# Edits to a minibinder against a phytanoyl-CoA dioxygenase family protein

The target is a phytanoyl-CoA dioxygenase family protein from Actinomycetes.

Target sequence: MDNGFTFTGEVIAEEKAFYERNGFIVYRQFVPESQVAALSDDAMARQQELRDGAGLADEDTVAPRSVLPNGDELWHRLNYFTEYSKTADEISRSEDISTVRQGLGGPDYWLLRDSMHGAIWQVKTGDRDSKYKEIRWHQDFGGGHSLSPAFTAGLYLHDSNRSNGCLAVIPMSHRWPLRSLPRERYYVEVRAGDLICHHELLFHGSEAMRRETDFRATLYFYFCSGEIPEERRAFASEEELKSIRNLFTDGENS

Starting binder: MIIIKTNDDYLEVIVNLDGEKKSYKIPKKSDDVFEILEHVSETLLEEKGYSEEDLEKSRVILYNS

Computed backbone of the complex, before any changes:
């Protein structure tokens, strides 16, 4: 079944049903090439700042480094990337992102933004010495995120396919596979500018890249649900605060 | 909800259904996620008295330890 949709400015019932049933959805050409290029340029500028001795945004851990074909080291992950990219910040506050957030999740979903989170730029490389050359099957909930329900939206900055270790999912696995749900791998191939959204409980992973010199980057947004904790409200958008406040102050069942 | 915590030698399986919470310690036979899920499913159905419906209505969370 074709799992790719063109985003038209709304999440229609068919798309929501597809996401709820399968645990993931693809929006083709979610952002234009010019925004992909701007995001990539911003990431490389930040990487150069780090090589020049700037501090990491994440105070708790140093992200592992990866190696590009030309020998340059890159930090695997750039946390809170909206701080280093005006384009990432604009996308994170965009009507399109808000529509996907609310349409797939619900009216009480919000973008996780803080000193450790926000948009996360992450690179996968073919470096054979990297612990992250392949990503074993997992659920994001088991990765330490404590806010549930939730989902991840990955904006791809490079083409992603079988040869460079694209995302693999088990469709419907967010709902428990004991009903003899197929354990068939579905390899989610995308182009730069596409958005993959997946449920926090969807089992997913990725194979190692075929070529040691390859790399690809993704910009991740993580959407949480429920009341926004007080300490995080300063990071929320005005639209998120209004939407969530109205839901909880009206006292109505949703 | 069914929570599976992996350990070197065993799986800790917590089943929280219909207001009852039960915990099981099951021998670990594989590091493969899908073999773990299958083994837990078979154990719950065949040895612990759960129905297919019980498992179908429960979300599964797998923690790697």
């Amino acid at each position: 079944m074709d799992n790719g949709f063109t985003f038209t400015g709304e999440v229609i019932a068919e798309e929501k049903a597809f996401y709820e049933r399968n645990g993931f959805i693809v929006y083709r050409q979610f952002v234009p090439e010019s925004q992909v290029a701007a995001l990539s340029d911003d990431a490389m500028a930040r990487q150069q700042e780090l090589r020049d001795g700037a501090g990491l945004a994440d105070e708790d851990t140093v992200a592992p480094r990866s190696v590009l074909p030309n020998g340059d080291e890159l930090w695997h992950r750039l946390n809170y990337f909206t701080e280093y990219s005006k384009t990432a910040d604009e996308i994170s506050r965009s009507e399109d992102i808000s529509t996907v957030r609310q349409g797939l999740g619900g009216p009480d979903y919000w973008l996780l933004r803080d000193s450790m989170h926000g948009a996360i730029w992450q690179v996968k490389t073919g470096d054979r010495d990297s612990k992250y050359k392949e990503i074993r099957w997992h659920q994001d909930f088991g990765g330490g995120h404590s806010l549930s329900p939730a989902f991840t939206a990955g904006l791809y900055l490079h083409d992603s396919n079988r040869s460079n270790g694209c995302l693999a999912v088990i469709p419907m696995s967010h709902r428990w596979p004991l009903r003899s749900l197929p354990r068939e791998r579905y390899y989610v191939e995308v182009r730069a500018g596409d958005l993959i959204c997946h449920h926090e409980l969807l089992f997913h992973g990725s194979e190692a890249m075929r070529r040691e010199t390859d790399f690809r980057a993704t910009l991740y947004f993580y959407f949480c649900s429920g009341e926004i904790p007080e300490e995080r409200r300063a990071f929320a958008s005005e639209e998120e605060l209004k939407s969530i406040r109205n839901l909880f102050t009206d006292g109505e069942n949703s | 909800m069914i929570i599976i915590k992996t350990n070197d030698d065993y799986l800790e399986v917590i089943v929280n259904l219909d207001g009852e919470k039960k915990s099981y310690k099951i021998p670990k036979k594989s590091d493969d996620v899908f073999e773990i899920l299958e083994h837990v499913s078979e154990t719950l159905l065949e040895e612990k008295g759960y129905s297919e419906e019980d498992l179908e209505k429960s979300r599964v969370i797998l923690y790697n330890s």

Every structure and every change in binding described here comes from computation, not from measurement.

1. V33L/I61L edits the starting binder, the first parent. Its V33, in helix 1, rests on target W137 and F203, and its I61, in strand 4, on target F141. Predicted affinity is essentially unchanged, and the parent is kept. L33 holds both aromatic partners, L61 shifts to target G143, and binder Y63 gains a hydrogen bond to the backbone of target G144. These conservative swaps seem to trade contacts without net gain.

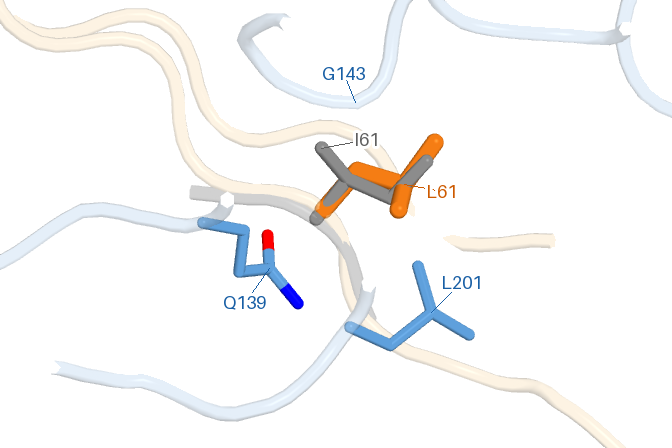
I61L near target Q139, G143 and L201, with the old binder laid onto the new pose (old side chain gray, new orange, target residues blue). Only one of the repeated predictions is pictured each time, with dashes for its possible hydrogen bonds; the discussion ignores those that don't recur across predictions.

2. E35I replaces a helix 1 glutamate that has no lasting target contact. The modelled interaction stays about level, and the edit is not adopted. Isoleucine finds no partner either, which probably explains the indifference, although binder I61 leaves target F141.

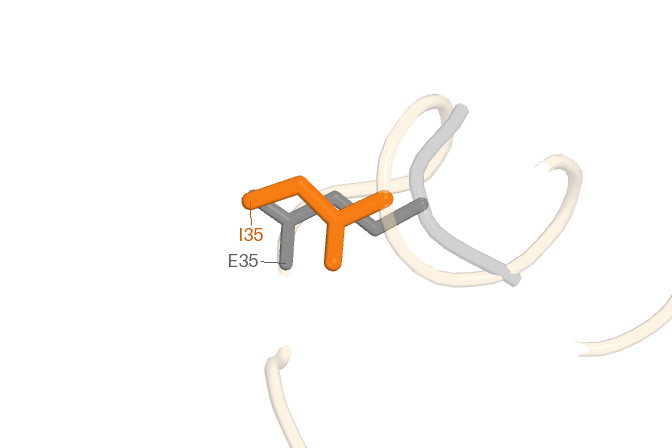
E35I, with no target residue near enough to draw.

3. L62I alters a strand 4 residue that lies against target F203 and hydrogen-bonds through its backbone to target Q139. Predicted affinity rises sharply, and this mutant becomes the parent. I62 keeps both contacts, while binder S58 gains a backbone hydrogen bond with target L178 and binder S41 eases off that leucine. Beta-branched residues suit strands, so isoleucine may seat this segment better.

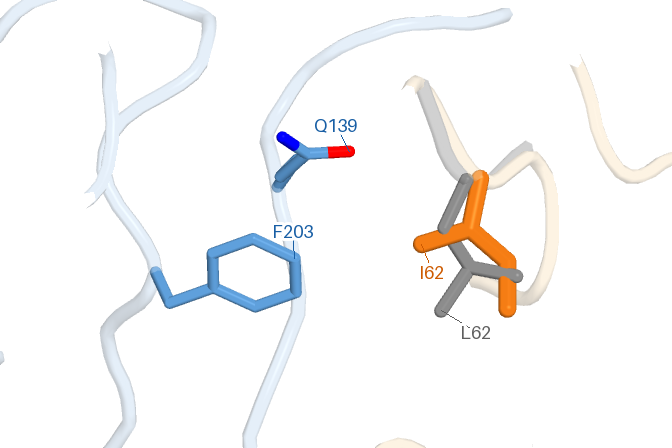
L62I with target Q139 and F203, the old binder laid onto the new pose.

4. I3Y changes a strand 1 isoleucine that contacts target F235. The edit is computed to be unfavorable and is dropped. Tyrosine meets target F141 and E231 instead, and binder S41 returns to target L178. These contacts apparently do not repay the lost hydrophobic fit with F235.

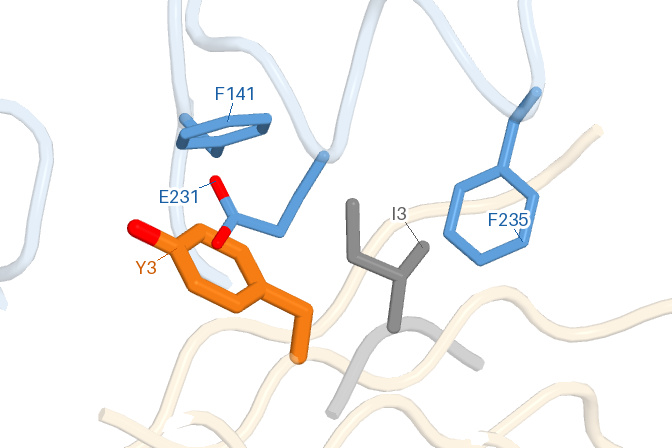
I3Y among target F141, E231 and F235.

5. I61L, now made alone, replaces an isoleucine touching target F141 and L201. The modelled interaction gets weaker, so the parent stands. Leucine keeps L201 but exchanges F141 for target Q139, and binder V33, L55 and E56 each lose a packing partner. Since the swap is tolerated in mutant 1, its cost likely depends on the surrounding sequence.

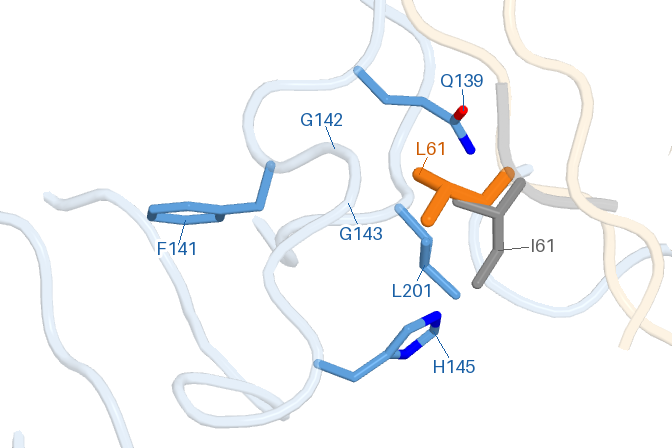
I61L beside target Q139, F141 and L201.

6. V33M/L44A edits helix 1, where V33 meets target W137 and F203 and L44 only grazes target L178. The pair is expected to hurt and is set aside. Methionine adds target H138, alanine has no steady partner, and binder R59 comes close to target R232. Crowding, lost helix packing or repulsion between the arginines could each be responsible.

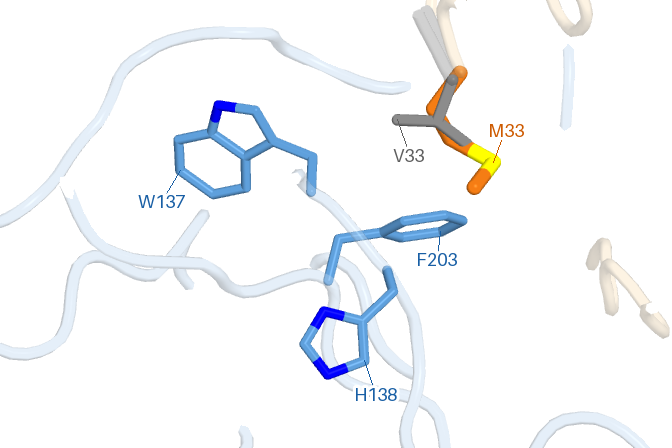
V33M with target W137, H138 and F203.

7. E52D/I61N/I62G changes E52 of helix 2, salt-bridged to target R179, and the two isoleucines that engage target F141, L201, Q139 and F203. Predicted affinity hardly moves, and the parent remains. D52 keeps the bridge and hydrogen-bonds to target W176, N61 brushes target P149, and G62 has no stable contact. The binder docks differently, so this result says little about the isoleucines' worth in the parent's pose.

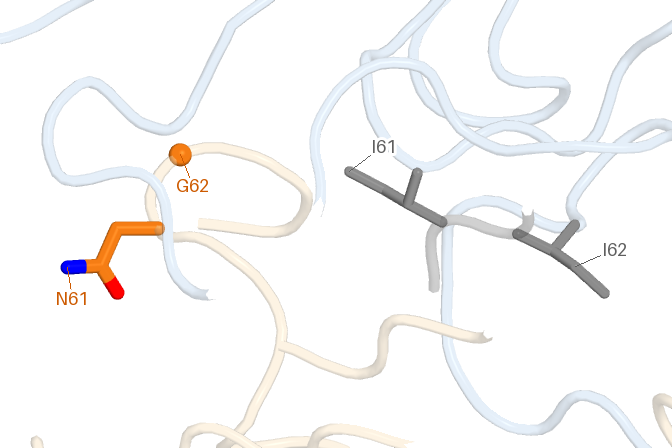
I61N and I62G, the old binder laid onto the new pose, with no target residue close enough to show.

8. F34D/Y63F alters two aromatics: F34 of helix 1, nestled among target W137, I170, R183 and F203, and Y63 of strand 4, against target F141. Predicted affinity falls steeply, and the mutant is discarded. No reliable docking emerges from which to read contacts. A carboxylate in a largely hydrophobic site is the likelier cause, though neither edit is tested alone.

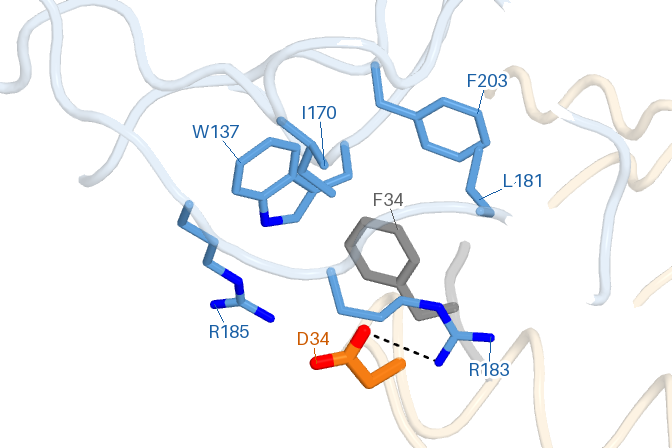
F34D with target W137, I170, R183 and F203.

9. S58I/R59E/N64Q covers two loop residues and one in strand 4. S58 shares a backbone hydrogen bond with target L178, R59 leans on target R175, and N64 has no regular partner. The combination is computed to be unfavorable and is not kept. I58 merely skims target W176 and P177, E59 moves to target L201, and Q64 grazes target G142. Disturbance of the loop's backbone pairing may contribute.

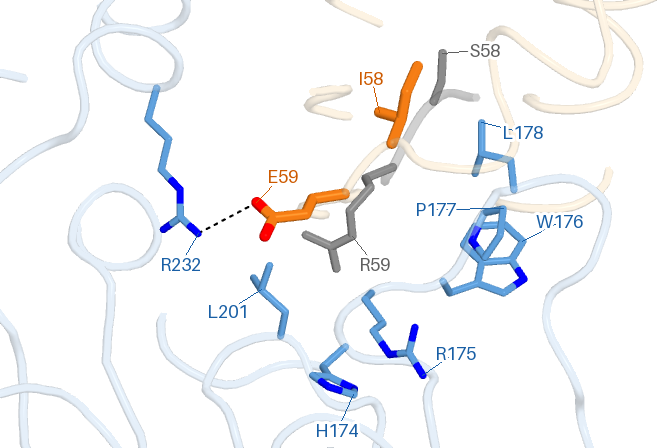
S58I and R59E near target R175, W176, P177, L178 and L201.

10. K5N/K57E/Y63F edits K5 of strand 1, salt-bridged to target E240, the unengaged K57 of helix 2, and Y63, on target F141. Together they weaken the modelled interaction, leaving the parent in place. N5 loses the bridge, E57 just reaches target P177, and F63 retains only a light touch on F141. Either the missing ion pair or the looser ring contact could explain the decline.

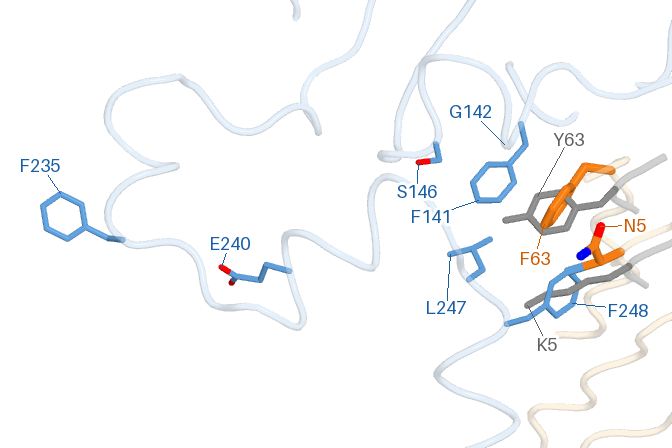
K5N and Y63F with target F141, G142, F235 and E240.

11. S58I by itself replaces the loop serine whose backbone pairs with target L178. Predicted affinity falls, and serine stays. The hydrogen bond survives this time, but binder E56 no longer lies against target R179. A bulky, branched side chain may restrict a loop that serine lets settle.

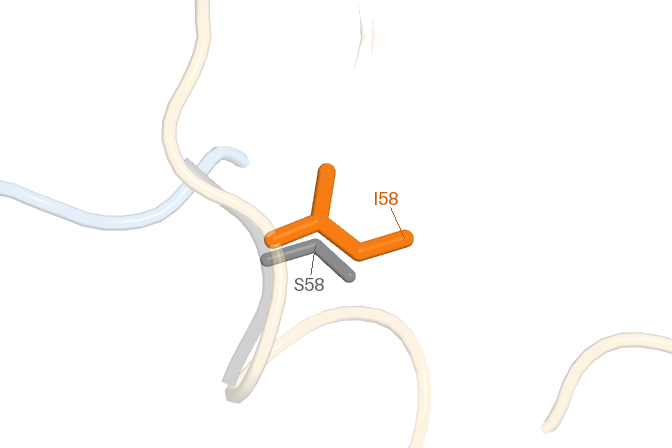
S58I, with no target residue within drawing range.

12. D31Y/F34P changes a loop aspartate in glancing contact with target R136, and the phenylalanine set among target W137, I170, R183 and F203. The pair is expected to hurt badly and is rejected. The binder can no longer be placed with confidence. Proline removes the ring and may distort helix 1; as in mutant 8, suspicion falls on position 34 without proof.

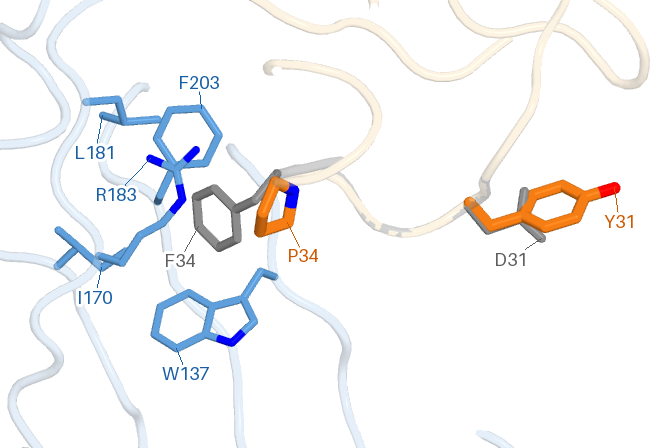
D31Y and F34P laid onto the parent's pose, with target W137, I170, R183 and F203.

13. E38D/S41K/E56D spans both helices. E38 lightly touches target R183, S41 skims target L178 and R179, and E56 rests on R179. The modelled interaction gets stronger, and all three edits pass into the new parent. D38 forms a salt bridge with R183, K41 lies along L178 and R179, and D56 stays on R179. The ion pair and lysine's long aliphatic stem plausibly outweigh K41's closeness to the like-charged R183, but their shares cannot be separated.

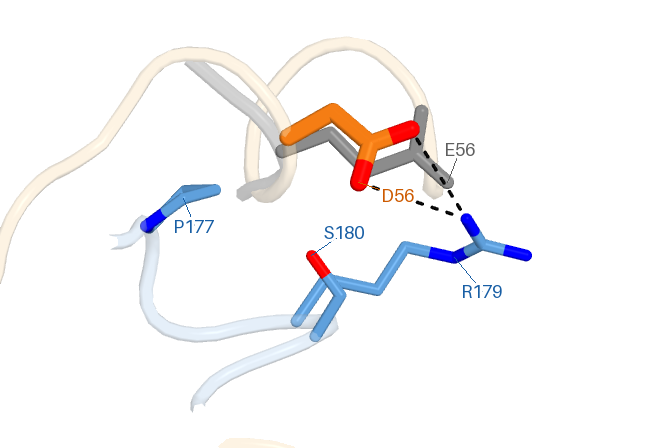
E56D beside target P177, R179 and S180.

14. I3Y/K21R/Y63E edits I3, on target F235; K21 of strand 3, hydrogen-bonded to the backbone of target A234; and Y63, on target F141. The set is computed to be strongly unfavorable and is dropped. Y3 moves to F141, R21 loses the bond, and E63 lies against F141 and target G142. Binder M1 and N16 also leave F235, suggesting that a whole patch has come loose.

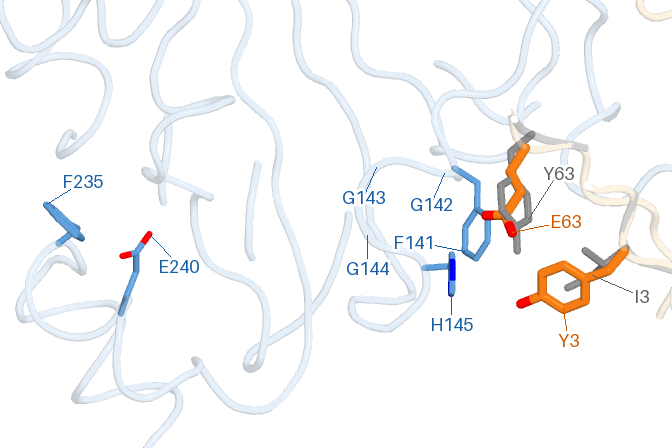
I3Y and Y63E with target F141, G142 and F235.

15. I2V/T6E alters strand 1, where I2 contacts target L178 and T6 has no consistent partner. Predicted affinity rises, making this mutant the parent. Valine still reaches L178, E6 forms a salt bridge with target R136, and the backbone of binder D31 hydrogen-bonds to the same arginine. These polar links are a likely source of the gain, though valine may share the credit.

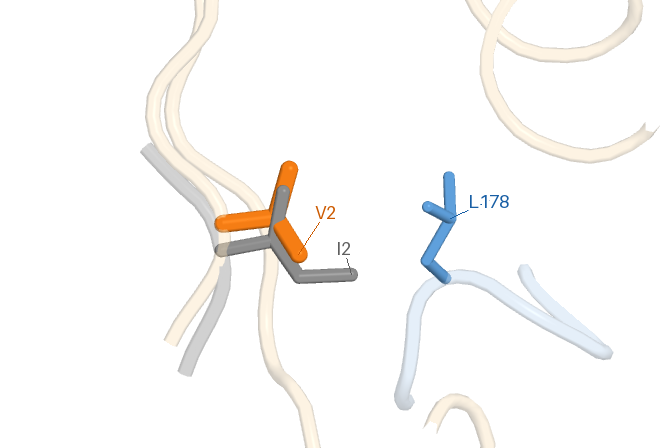
I2V next to target L178.

16. I3F puts a phenyl ring in place of the isoleucine on target F235. The edit is expected to hurt and is not retained. F3 still contacts F235, and binder K41 even moves away from the like charge of target R183, so the contacts do not explain the result.

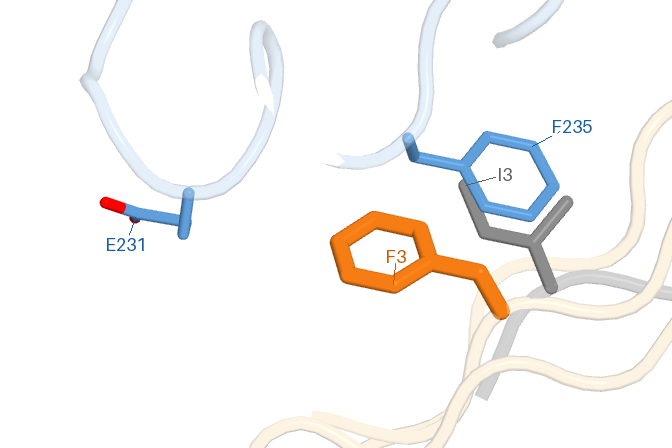
I3F with target E231 and F235.

17. I3F/E6A/K21R changes residues that respectively meet target F235, bridge to target R136 and bond to the backbone of target A234. The modelled interaction weakens, and the parent is kept. F3 and R21 preserve their partners, whereas A6 gives up the salt bridge. That loss may matter, but I3F alone already lowers predicted affinity.

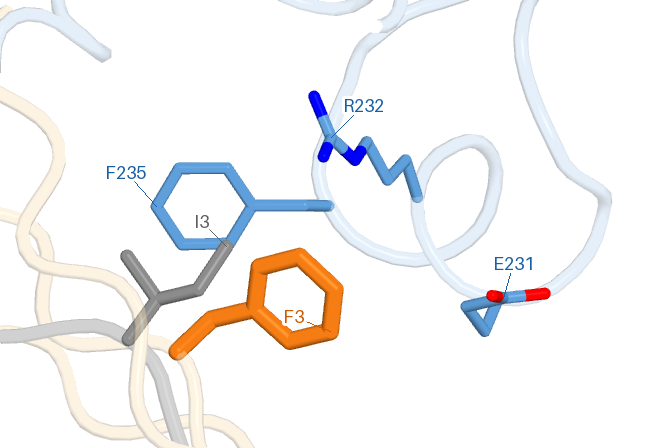
I3F near target E231, R232 and F235.

18. V60I enlarges a strand 4 valine that touches target L178 and F203 and bonds through its backbone to target Q139. The edit is computed to be unfavorable, so valine stays. I60 keeps Q139 and L178 but loses F203, and binder V2 parts from L178. The extra carbon probably crowds a closely fitted junction.

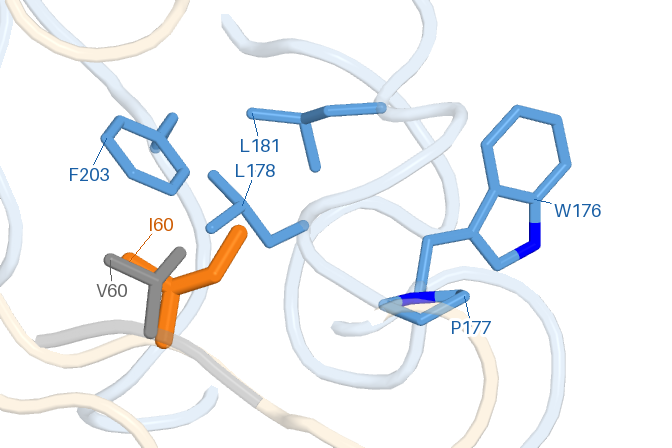
V60I among target W176, L178, L181 and F203.

The best design overall is mutant 15, which carries I2V/T6E/E38D/S41K/E56D/L62I. It has a confidently modelled interface and is predicted to bind far better than the starting binder.

Final binder: MVIIKENDDYLEVIVNLDGEKKSYKIPKKSDDVFEILDHVKETLLEEKGYSEEDLDKSRVIIYNS

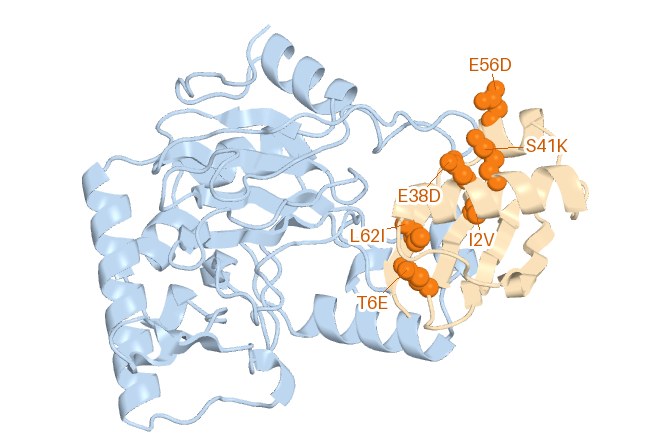
The final complex, with the target pale blue, the binder pale orange and the side chains that differ from the start as orange spheres.

The predictions favor a binder with a closely fitted hydrophobic center. In strand 4, beta-branched V60, I61 and I62 cover target L178, F141, L201 and F203, with the backbones of positions 60 and 62 bonded to target Q139 and binder Y63 also against F141. Helix 1 supplies a compact V33 and an aromatic F34 for the surface around target W137 and F203, while aliphatic I3 suits target F235.

Around this center, the predictions favor acidic side chains facing the target's arginines: binder E6 at R136, D38 at R183, and E52 and D56 at R179. Binder K41 adds a long side chain across target L178 and R179, and a small S58 suits the loop that pairs with the backbone of L178. The predictions argue against aromatic rings at binder position 3, isoleucine at 58 or 60, and leucine at 61 once I62 is present. Aspartate or proline at 34 also looks costly, although each appears only alongside another edit.